# An antibody Fv against a putative Bacillus transcriptional regulator

The target was a putative transcriptional regulator from Bacillus.

Target sequence: MKKSEQILEAIDELTKEKGFPPSVREIGERVGLKSSSTTKGHLDRLRKKGLVDWEEGKPRTLHILYKEKATI

Starting Fv, numbered sequentially along each chain: VH: EVQLVESGGGLVQPGGSLRLSCAASGFTSGDYFITWVRQAPGKGLEWVSVINTDGRTKYADSVKGRFTISRHNSKNTLFLQMNSLRAEDTAVYYCARPGFLLQFDVWGQGTTVTVSS VL: DIQMTQSPSSLSASVGDRVTITCRASQSIDHRLNWYQQKPGKAPKLLIFAADIEHTGAPSRFSGSGSGTDFTLTISSLQPEDFATYYCQQAFKHGQTTFGQGTKLEIK

Folding the sequences together gives this model.
């Protein structure tokens, strides 16, 4: 239930720490999920809501869809 | 521990001025949007103003031209300068930090402004 | 402006009841809707964001649903500490966020 918030936080934190987007495995390790398919399932739901996105077939393209540049 | 603490509220006559402070601790306020939200006695929440990470600001129509939000990064503190105060500005004023999805997950405890003659 | 209308304005319920509160946006806001709880004399507390994502520290009995214009907050089994006022907030427009008028939940 709370994994979606943890995953969003992990994407933000890991991207800042690394200087580039994290992998699905790195996110799963940060939030305590043992399966990459489980982690991917959470990411798919977040993408469907327009909260994250990535380019299919290109590694390390996962990112949060911030609205800060589109507002204010 | 992430905290916001408001101060500077008080009693002021209509037409007067007051400056509120919002001291941030446990995070760098310059990395976040910081927002003022107010609540009149017995009423709901009303967004007042926001300052973004690059210093751009926005205001509710009810306060535009009278209120100014600013940031002093070296003190990790935000300010709300309130001029030409009116009775309808009477409220508890909160500063709040939205997350990257505009969810206000950190709030101060509020500071009370009373505008009356 | 995106106006947020909550219903009901107030409601009475007993401990253990299932409670629903609704929020309607004047235009589509996709999933960008947040819910808050506020007790008298206290700052609001975030419960739910992005329509249905539970905030860390929110009790699991709180759940959210909806998208577009119609949203619901559900408390599956009301507890004594849940008597409070609840607000929705549209997070669709950054510099123009708006709140619903509130729903006061009282003990029966």
């Amino acid at each position: 239930m709370k994994k979606s918030e943890q995953i969003l936080e992990a994407i933000d934190e890991l991207t800042k720490e690394k200087g580039f987007p994290p992998s699905v495995r790195e996110i799963g390790e940060r939030v305590g999920l043992k399966s990459s398919s489980t982690t991917k399932g959470h990411l798919d739901r977040l993408r469907k809501k327009g909260l994250v996105d990535w380019e299919e077939g290109k590694p390390r393209t996962l990112h949060i869809l911030y609205k800060e540049k589109a507002t204010i | 521990e992430v905290q916001l603490v408001e101060s500077g509220g008080g009693l002021v006559q209509p037409g007067g001025s007051l400056r509120l402070s919002c001291a941030a601790s446990g995070f760098t306020s310059g990395d976040y949007f910081i927002t003022w939200v107010r609540q009149a006695p017995g009423k709901g929440l009303e967004w007042v103003s926001v300052i973004n990470t690059d210093g751009r600001t926005k205001y509710a129509d009810s306060v535009k031209g009278r209120f100014t939000i600013s940031r002093h990064n070296s003190k990790n503190t935000l300010f709300l300068q309130m001029n030409s105060l009116r009775a309808e500005d009477t409220a508890v004023y909160y500063c709040a930090r939205p997350g990257f999805l505009l969810q206000f997950d950190v709030w101060g405890q509020g500071t009370t402004v009373t505008v009356s003659s | 402006d995106i106006q947020m209308t909550q219903s009901p304005s107030s409601l009475s319920a007993s401990v253990g009841d299932r409670v629903t509160i609704t929020c309607r946006a004047s235009q589509s806001i996709d999933h960008r809707l947040n819910w808050y709880q506020q007790k008298p004399g206290k700052a609001p507390k975030l419960l739910i964001f992005a329509a249905d994502i539970e905030h860390t520290g929110a009790p699991s009995r709180f759940s959210g649903s909806g998208s577009g214009t119609d949203f619901t907050l559900t408390i599956s089994s009301l507890q004594p500490e849940d008597f409070a006022t609840y607000y929705c907030q549209q997070a669709f427009k950054h510099g123009q966020t708006t709140f619903g008028q509130g729903t006061k939940l009282e003990i029966k």

All structures and binding effects described here were computed, not measured.

## The light-chain loops

Round 1 tested light-chain D52->N, replacing an aspartate that formed a salt bridge with target K49. The variant was expected to bind more weakly than the baseline, the best design so far. It could not be placed reliably, plausibly because neutral asparagine cannot preserve the charge pair.

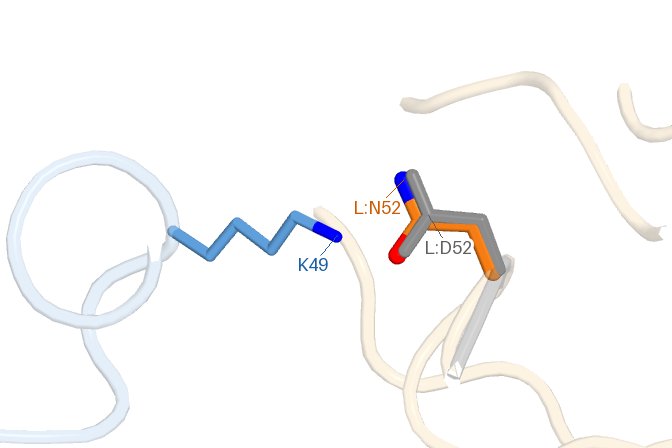
Light-chain D52->N, overlaid on the earlier pose near target K49, with the old side chain gray, the new one orange and the target blue. Each close-up shows one of several predicted models, with close polar atoms joined by dashes; some don't hold up in repeat predictions, and the text doesn't count them.

Round 2 tested light-chain H31->Y + H94->A. H31 lay against target K49, while H94 touched K67, E68 and T71, hydrogen-bonding to T71. The pair increased predicted affinity and became the baseline. Y31 still met K49; A94 touched E68 and I72 and bonded to T71 through its backbone. Neither mutation could be credited alone.

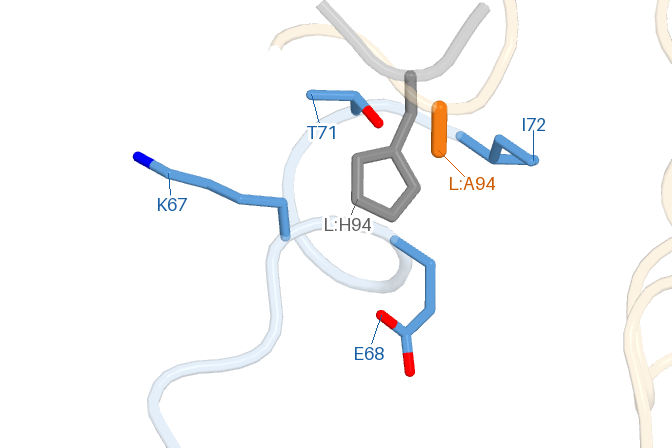
Light-chain H94->A with target K67, E68, T71 and I72.

Round 3 tested light-chain K93->D, at a lysine that only grazed target T71. The predicted effect was neutral, and the baseline stood. Aspartate grazed T71 too, suggesting that charge mattered little at this edge.

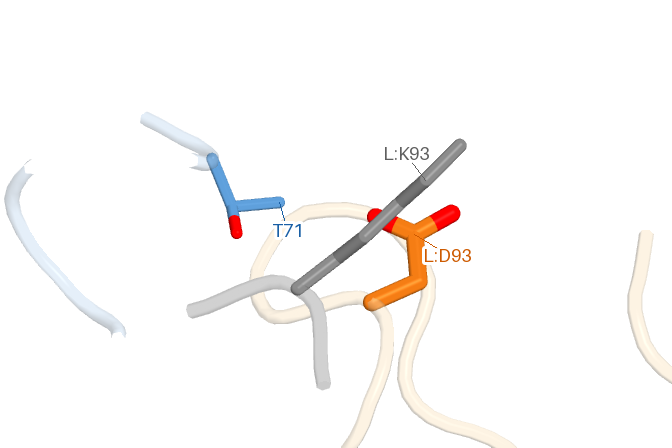
Light-chain K93->D with target T71.

## The heavy-chain loops

Round 4 tested heavy-chain G99->R, at a CDR-H3 glycine with no steady target contact. The prediction was better binding, and the mutation was carried forward. Arginine formed salt bridges with target E9 and D12. Reaching these acidic helix residues apparently outweighed small losses at M1, E68 and T71.

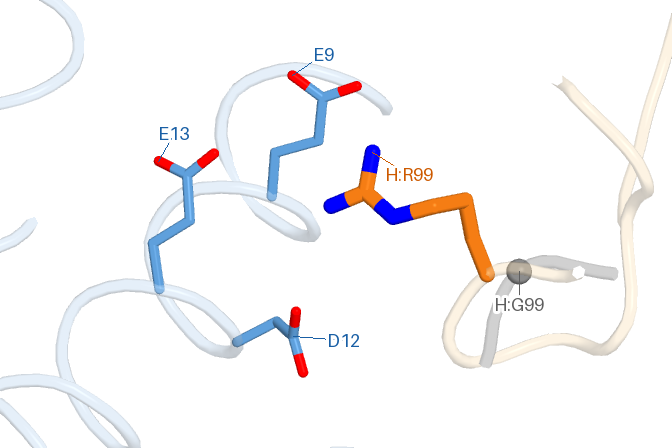
Heavy-chain G99->R with target E9, D12 and E13.

Round 5 tested heavy-chain K58->R, where lysine rested on target I72. The variant was expected to bind about as tightly and was not kept. Arginine added a hydrogen bond to the T71 backbone, but heavy-chain V50 lost contact with I72, perhaps offsetting it.

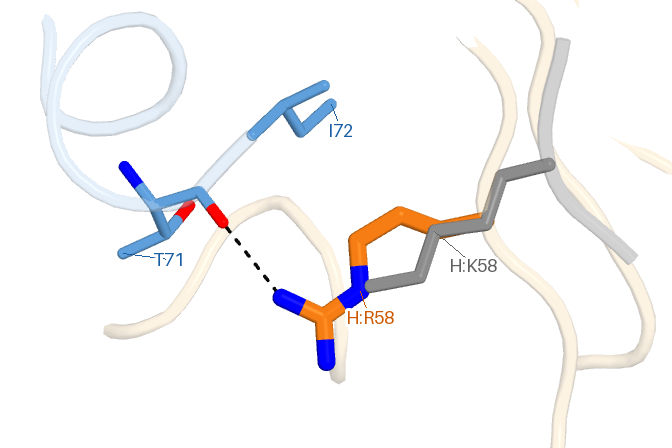
Heavy-chain K58->R with target T71 and I72.

## CDR-H2 and CDR-L2

Round 6 tested heavy-chain I51->V + light-chain E54->T. I51 had no lasting target contact, and E54 brushed target M1, K2 and E5. Predicted affinity hardly changed, so the baseline remained. V51 stayed clear and T54 only brushed E5; both positions seemed peripheral.

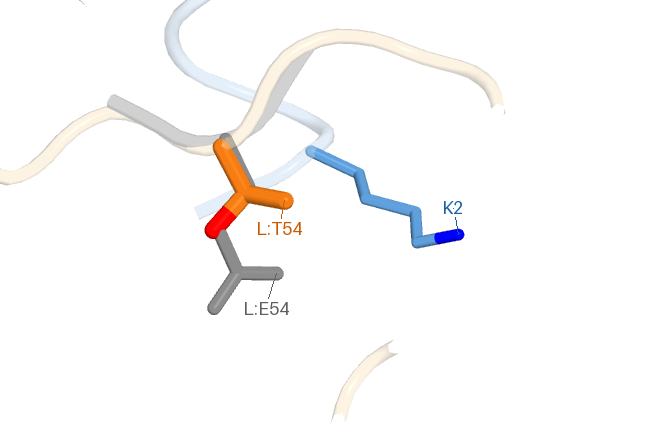
Light-chain E54->T with target K2.

Round 7 tested light-chain D52->N + I53->N. D52 paired with target K49, and I53 packed against S4 and E5. The computed effect was a large reduction in binding, and the pair was rejected. No dependable pose emerged. D52->N had already hurt alone, and making the neighboring hydrophobic contact polar may have compounded the damage.

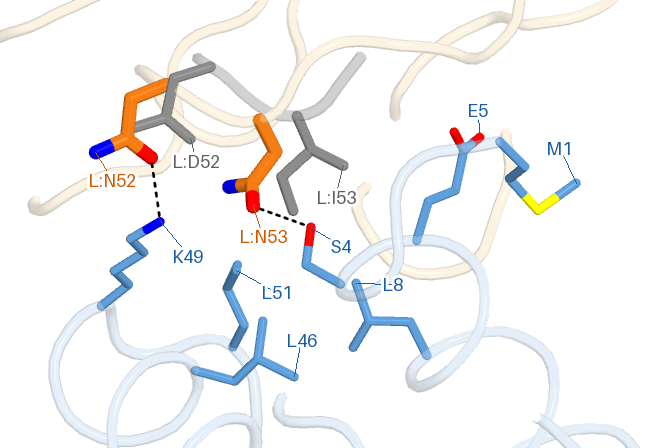
Light-chain D52->N + I53->N with target residues including S4, E5 and K49.

Round 8 tested heavy-chain T57->S + light-chain T56->N. T57 skimmed target I72, while T56 hydrogen-bonded to E5 through both backbone and side chain. The forecast was essentially no change, and neither was adopted. S57 lost its faint contact, and N56 kept only the backbone bond, suggesting that the side-chain bond was dispensable.

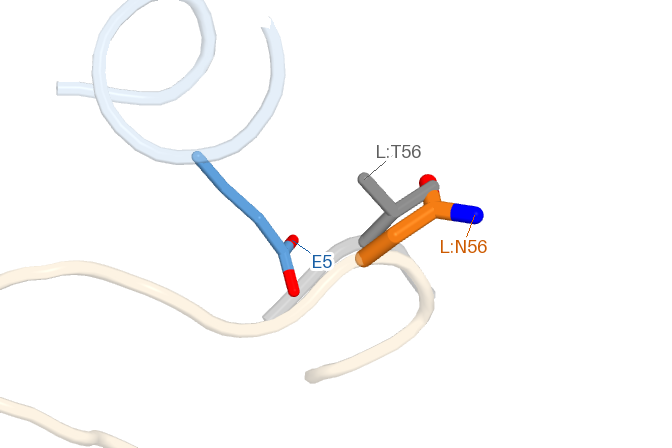
Light-chain T56->N with target E5.

## CDR-H3 and CDR-L3

Round 9 tested heavy-chain L102->F + light-chain K93->D. L102 made no consistent target contact, and K93 now grazed target E68. The variant was expected to bind more tightly and became the baseline. F102 packed on I72, while D93 had no steady contact. Since K93->D had been neutral earlier, the larger aromatic side chain was the likelier cause, though it was never tested alone.

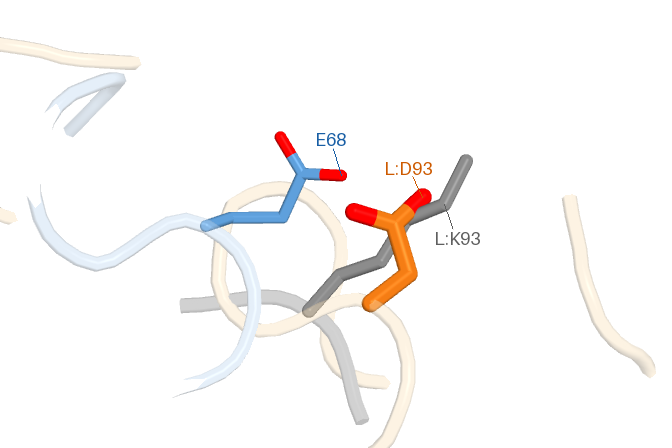
Light-chain K93->D with target E68.

Round 10 tested heavy-chain L101->G + light-chain Q96->R. L101 packed against target L51; Q96 had no regular partner on the target. The pair decreased predicted affinity and was dropped. G101 merely brushed Y66, R96 gained nothing, and light-chain R32 and F92 lost their contacts with L65 and K67, respectively. Glycine probably left a hydrophobic gap and loosened the loop.

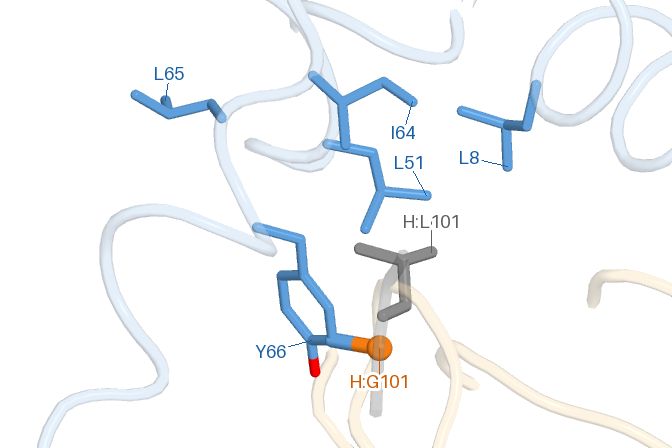
Heavy-chain L101->G with target L8, L51, I64, L65 and Y66.

## The interface center and its rim

Round 11 tested heavy-chain F33->Y + light-chain R32->Y. F33 lay on target I72, while R32 hydrogen-bonded to the backbones of G50 and L65 and packed on K67. The modelled effect was neutral, leaving the baseline in place. Y33 added packing and a hydrogen bond at E68. Y32 lost the L65 bond but kept G50 and K67 and gained L51, perhaps an even trade.

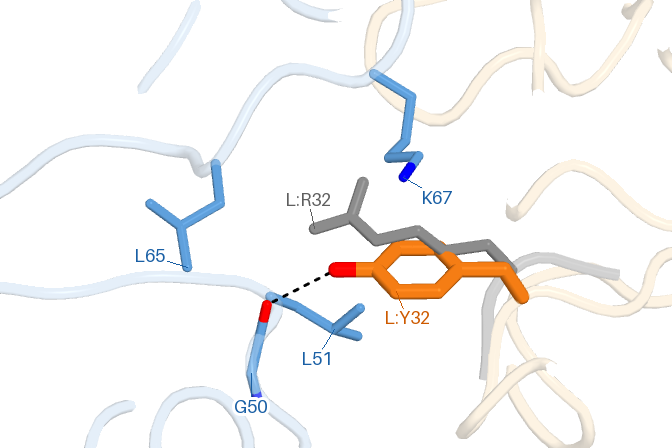
Light-chain R32->Y with target G50, L51, L65 and K67.

Round 12 tested heavy-chain F33->Y alone, again at the ring touching target I72. The prediction was little change, and it was not retained. Tyrosine made the same contact, so its hydroxyl seemed to add nothing.

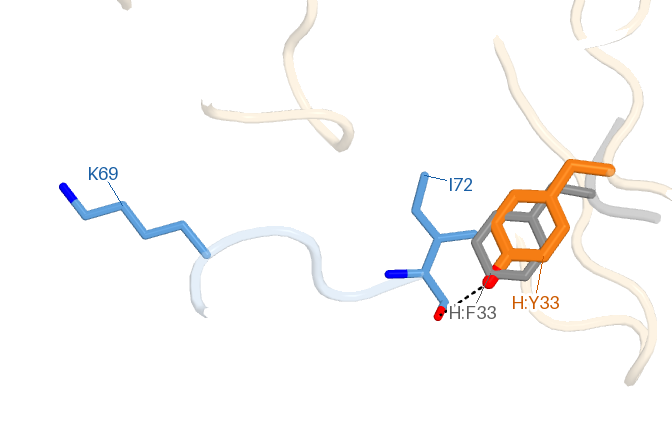
Heavy-chain F33->Y with target K69 and I72.

Round 13 tested heavy-chain F100->D + light-chain E54->R. F100 nestled among target L8, E9, D12, I64 and Y66, whereas E54 only skimmed K2 and E5. The variant was expected to bind far more weakly and was discarded. Its pose was uncertain. Replacing a well-packed ring with a negative charge beside E9 and D12 was the likely problem, although the mutations were not separated.

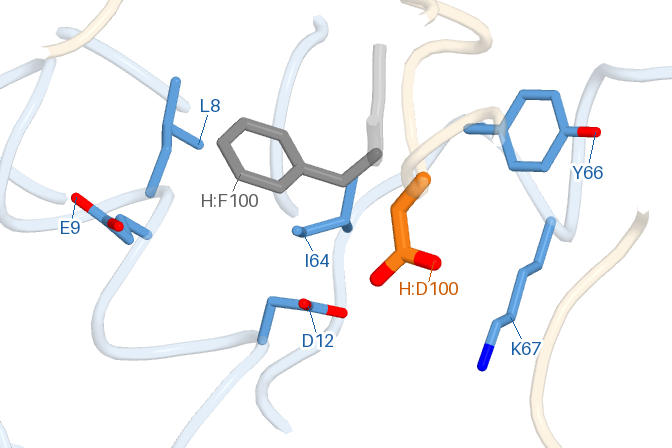
Heavy-chain F100->D with target L8, E9, D12, I64, Y66 and K67.

Round 14 tested heavy-chain F33->Y + light-chain F49->I. F33 touched target I72, and the framework residue F49 touched E5. Predicted affinity stayed about level, and the baseline held. Y33 shifted to E68 and I49 still met E5, suggesting that position 49 did not need a ring.

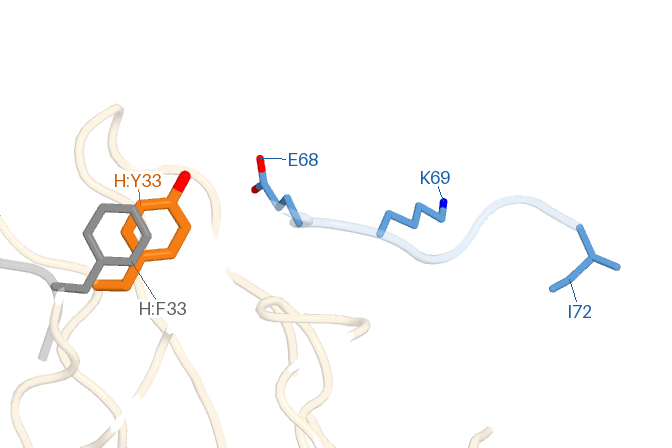
Heavy-chain F33->Y with target E68, K69 and I72.

Round 15 tested light-chain Q96->R alone, at a residue without steady target contact. The computed effect was neutral, and it was set aside. Arginine found no partner either, which pointed to heavy-chain L101->G as the source of the loss in round 10.

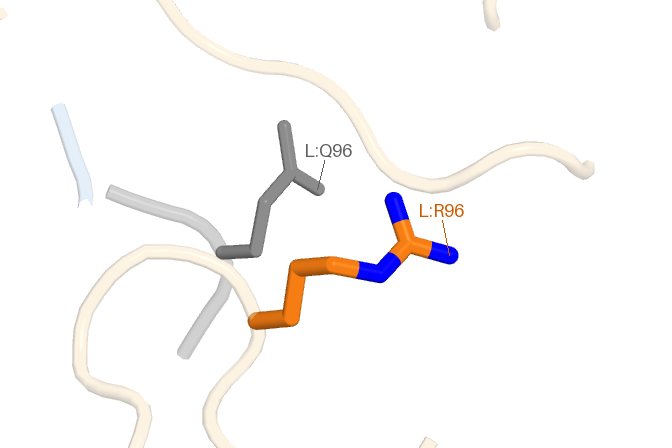
Light-chain Q96->R, with no target residue close enough to draw.

Round 16 tested heavy-chain F33->Y + light-chain R32->K. F33 met target I72, and R32 held G50, L65 and K67. The forecast was worse binding, so the baseline stayed. Y33 kept I72, but K32 lost both backbone bonds and scarcely reached K67. With F33->Y neutral alone, lysine was the probable cause: positive charge was apparently not enough.

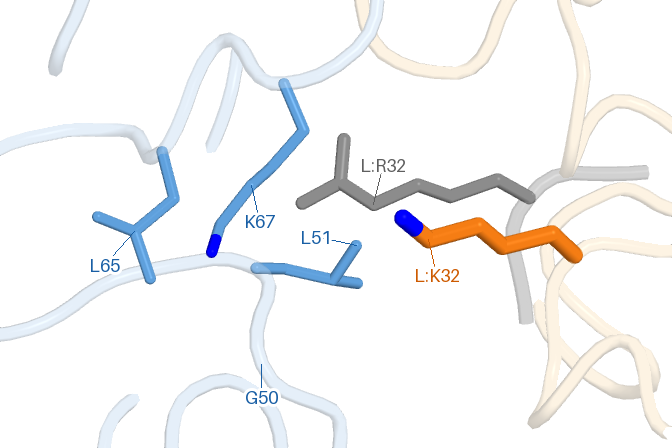
Light-chain R32->K with target G50, L51, L65 and K67.

Round 17 tested light-chain R32->F + F92->Y. Both original residues packed on target K67, and R32 also bonded to G50 and L65. The variant was expected to bind more weakly and was not kept. F32 packed on L51 and K67 without hydrogen bonds, while the Y92 backbone bonded to K67. Tyrosine's tolerance at position 32 suggested that the G50 bond mattered, though F92->Y may have contributed.

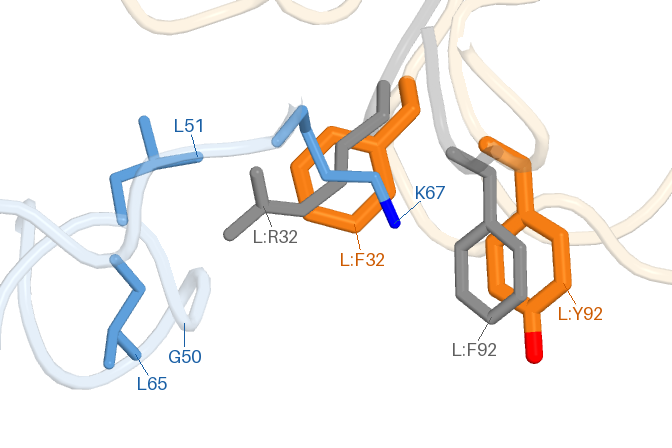
Light-chain R32->F + F92->Y with target G50, L51, L65 and K67.

## The whole interface

The best design came from round 9 and carried heavy-chain G99->R + L102->F and light-chain H31->Y + K93->D + H94->A. It was predicted to bind far better than the start, with moderate confidence in the modelled interface.

Final sequence: VH: EVQLVESGGGLVQPGGSLRLSCAASGFTSGDYFITWVRQAPGKGLEWVSVINTDGRTKYADSVKGRFTISRHNSKNTLFLQMNSLRAEDTAVYYCARPRFLFQFDVWGQGTTVTVSS VL: DIQMTQSPSSLSASVGDRVTITCRASQSIDYRLNWYQQKPGKAPKLLIFAADIEHTGAPSRFSGSGSGTDFTLTISSLQPEDFATYYCQQAFDAGQTTFGQGTKLEIK

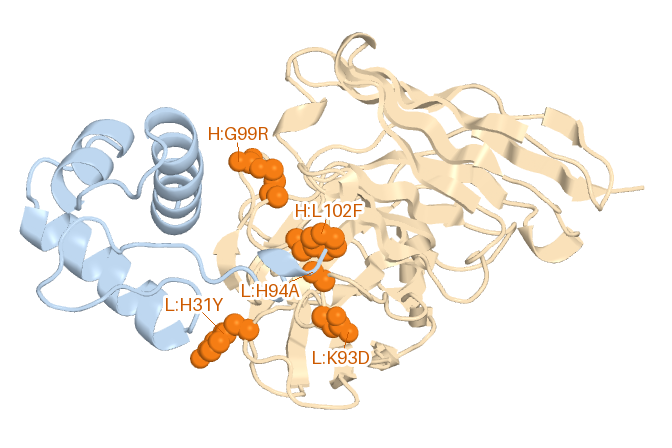
The final complex, with the target pale blue, the binder pale orange and the changed side chains as orange spheres.

The predictions favored a CDR-H3 combining charge with hydrophobic bulk: arginine at heavy-chain 99 for target E9 and D12, an aromatic ring at 100 against L8, I64 and Y66, leucine at 101 against L51, and probably phenylalanine at 102 against I72.

On the light chain, they favored aspartate at 52 for target K49, probably a hydrophobic residue at 53 by S4 and E5, and a side chain at 32 that could hydrogen-bond to the G50 backbone, as arginine and tyrosine did. Y31 and A94 were favored as a pair.

They argued against neutralizing light-chain D52, putting lysine or probably phenylalanine at light-chain 32, stripping the side chain from heavy-chain 101, or placing an acid at heavy-chain 100. Extra hydrogen bonds near target E68 and T71 brought no clear predicted gain.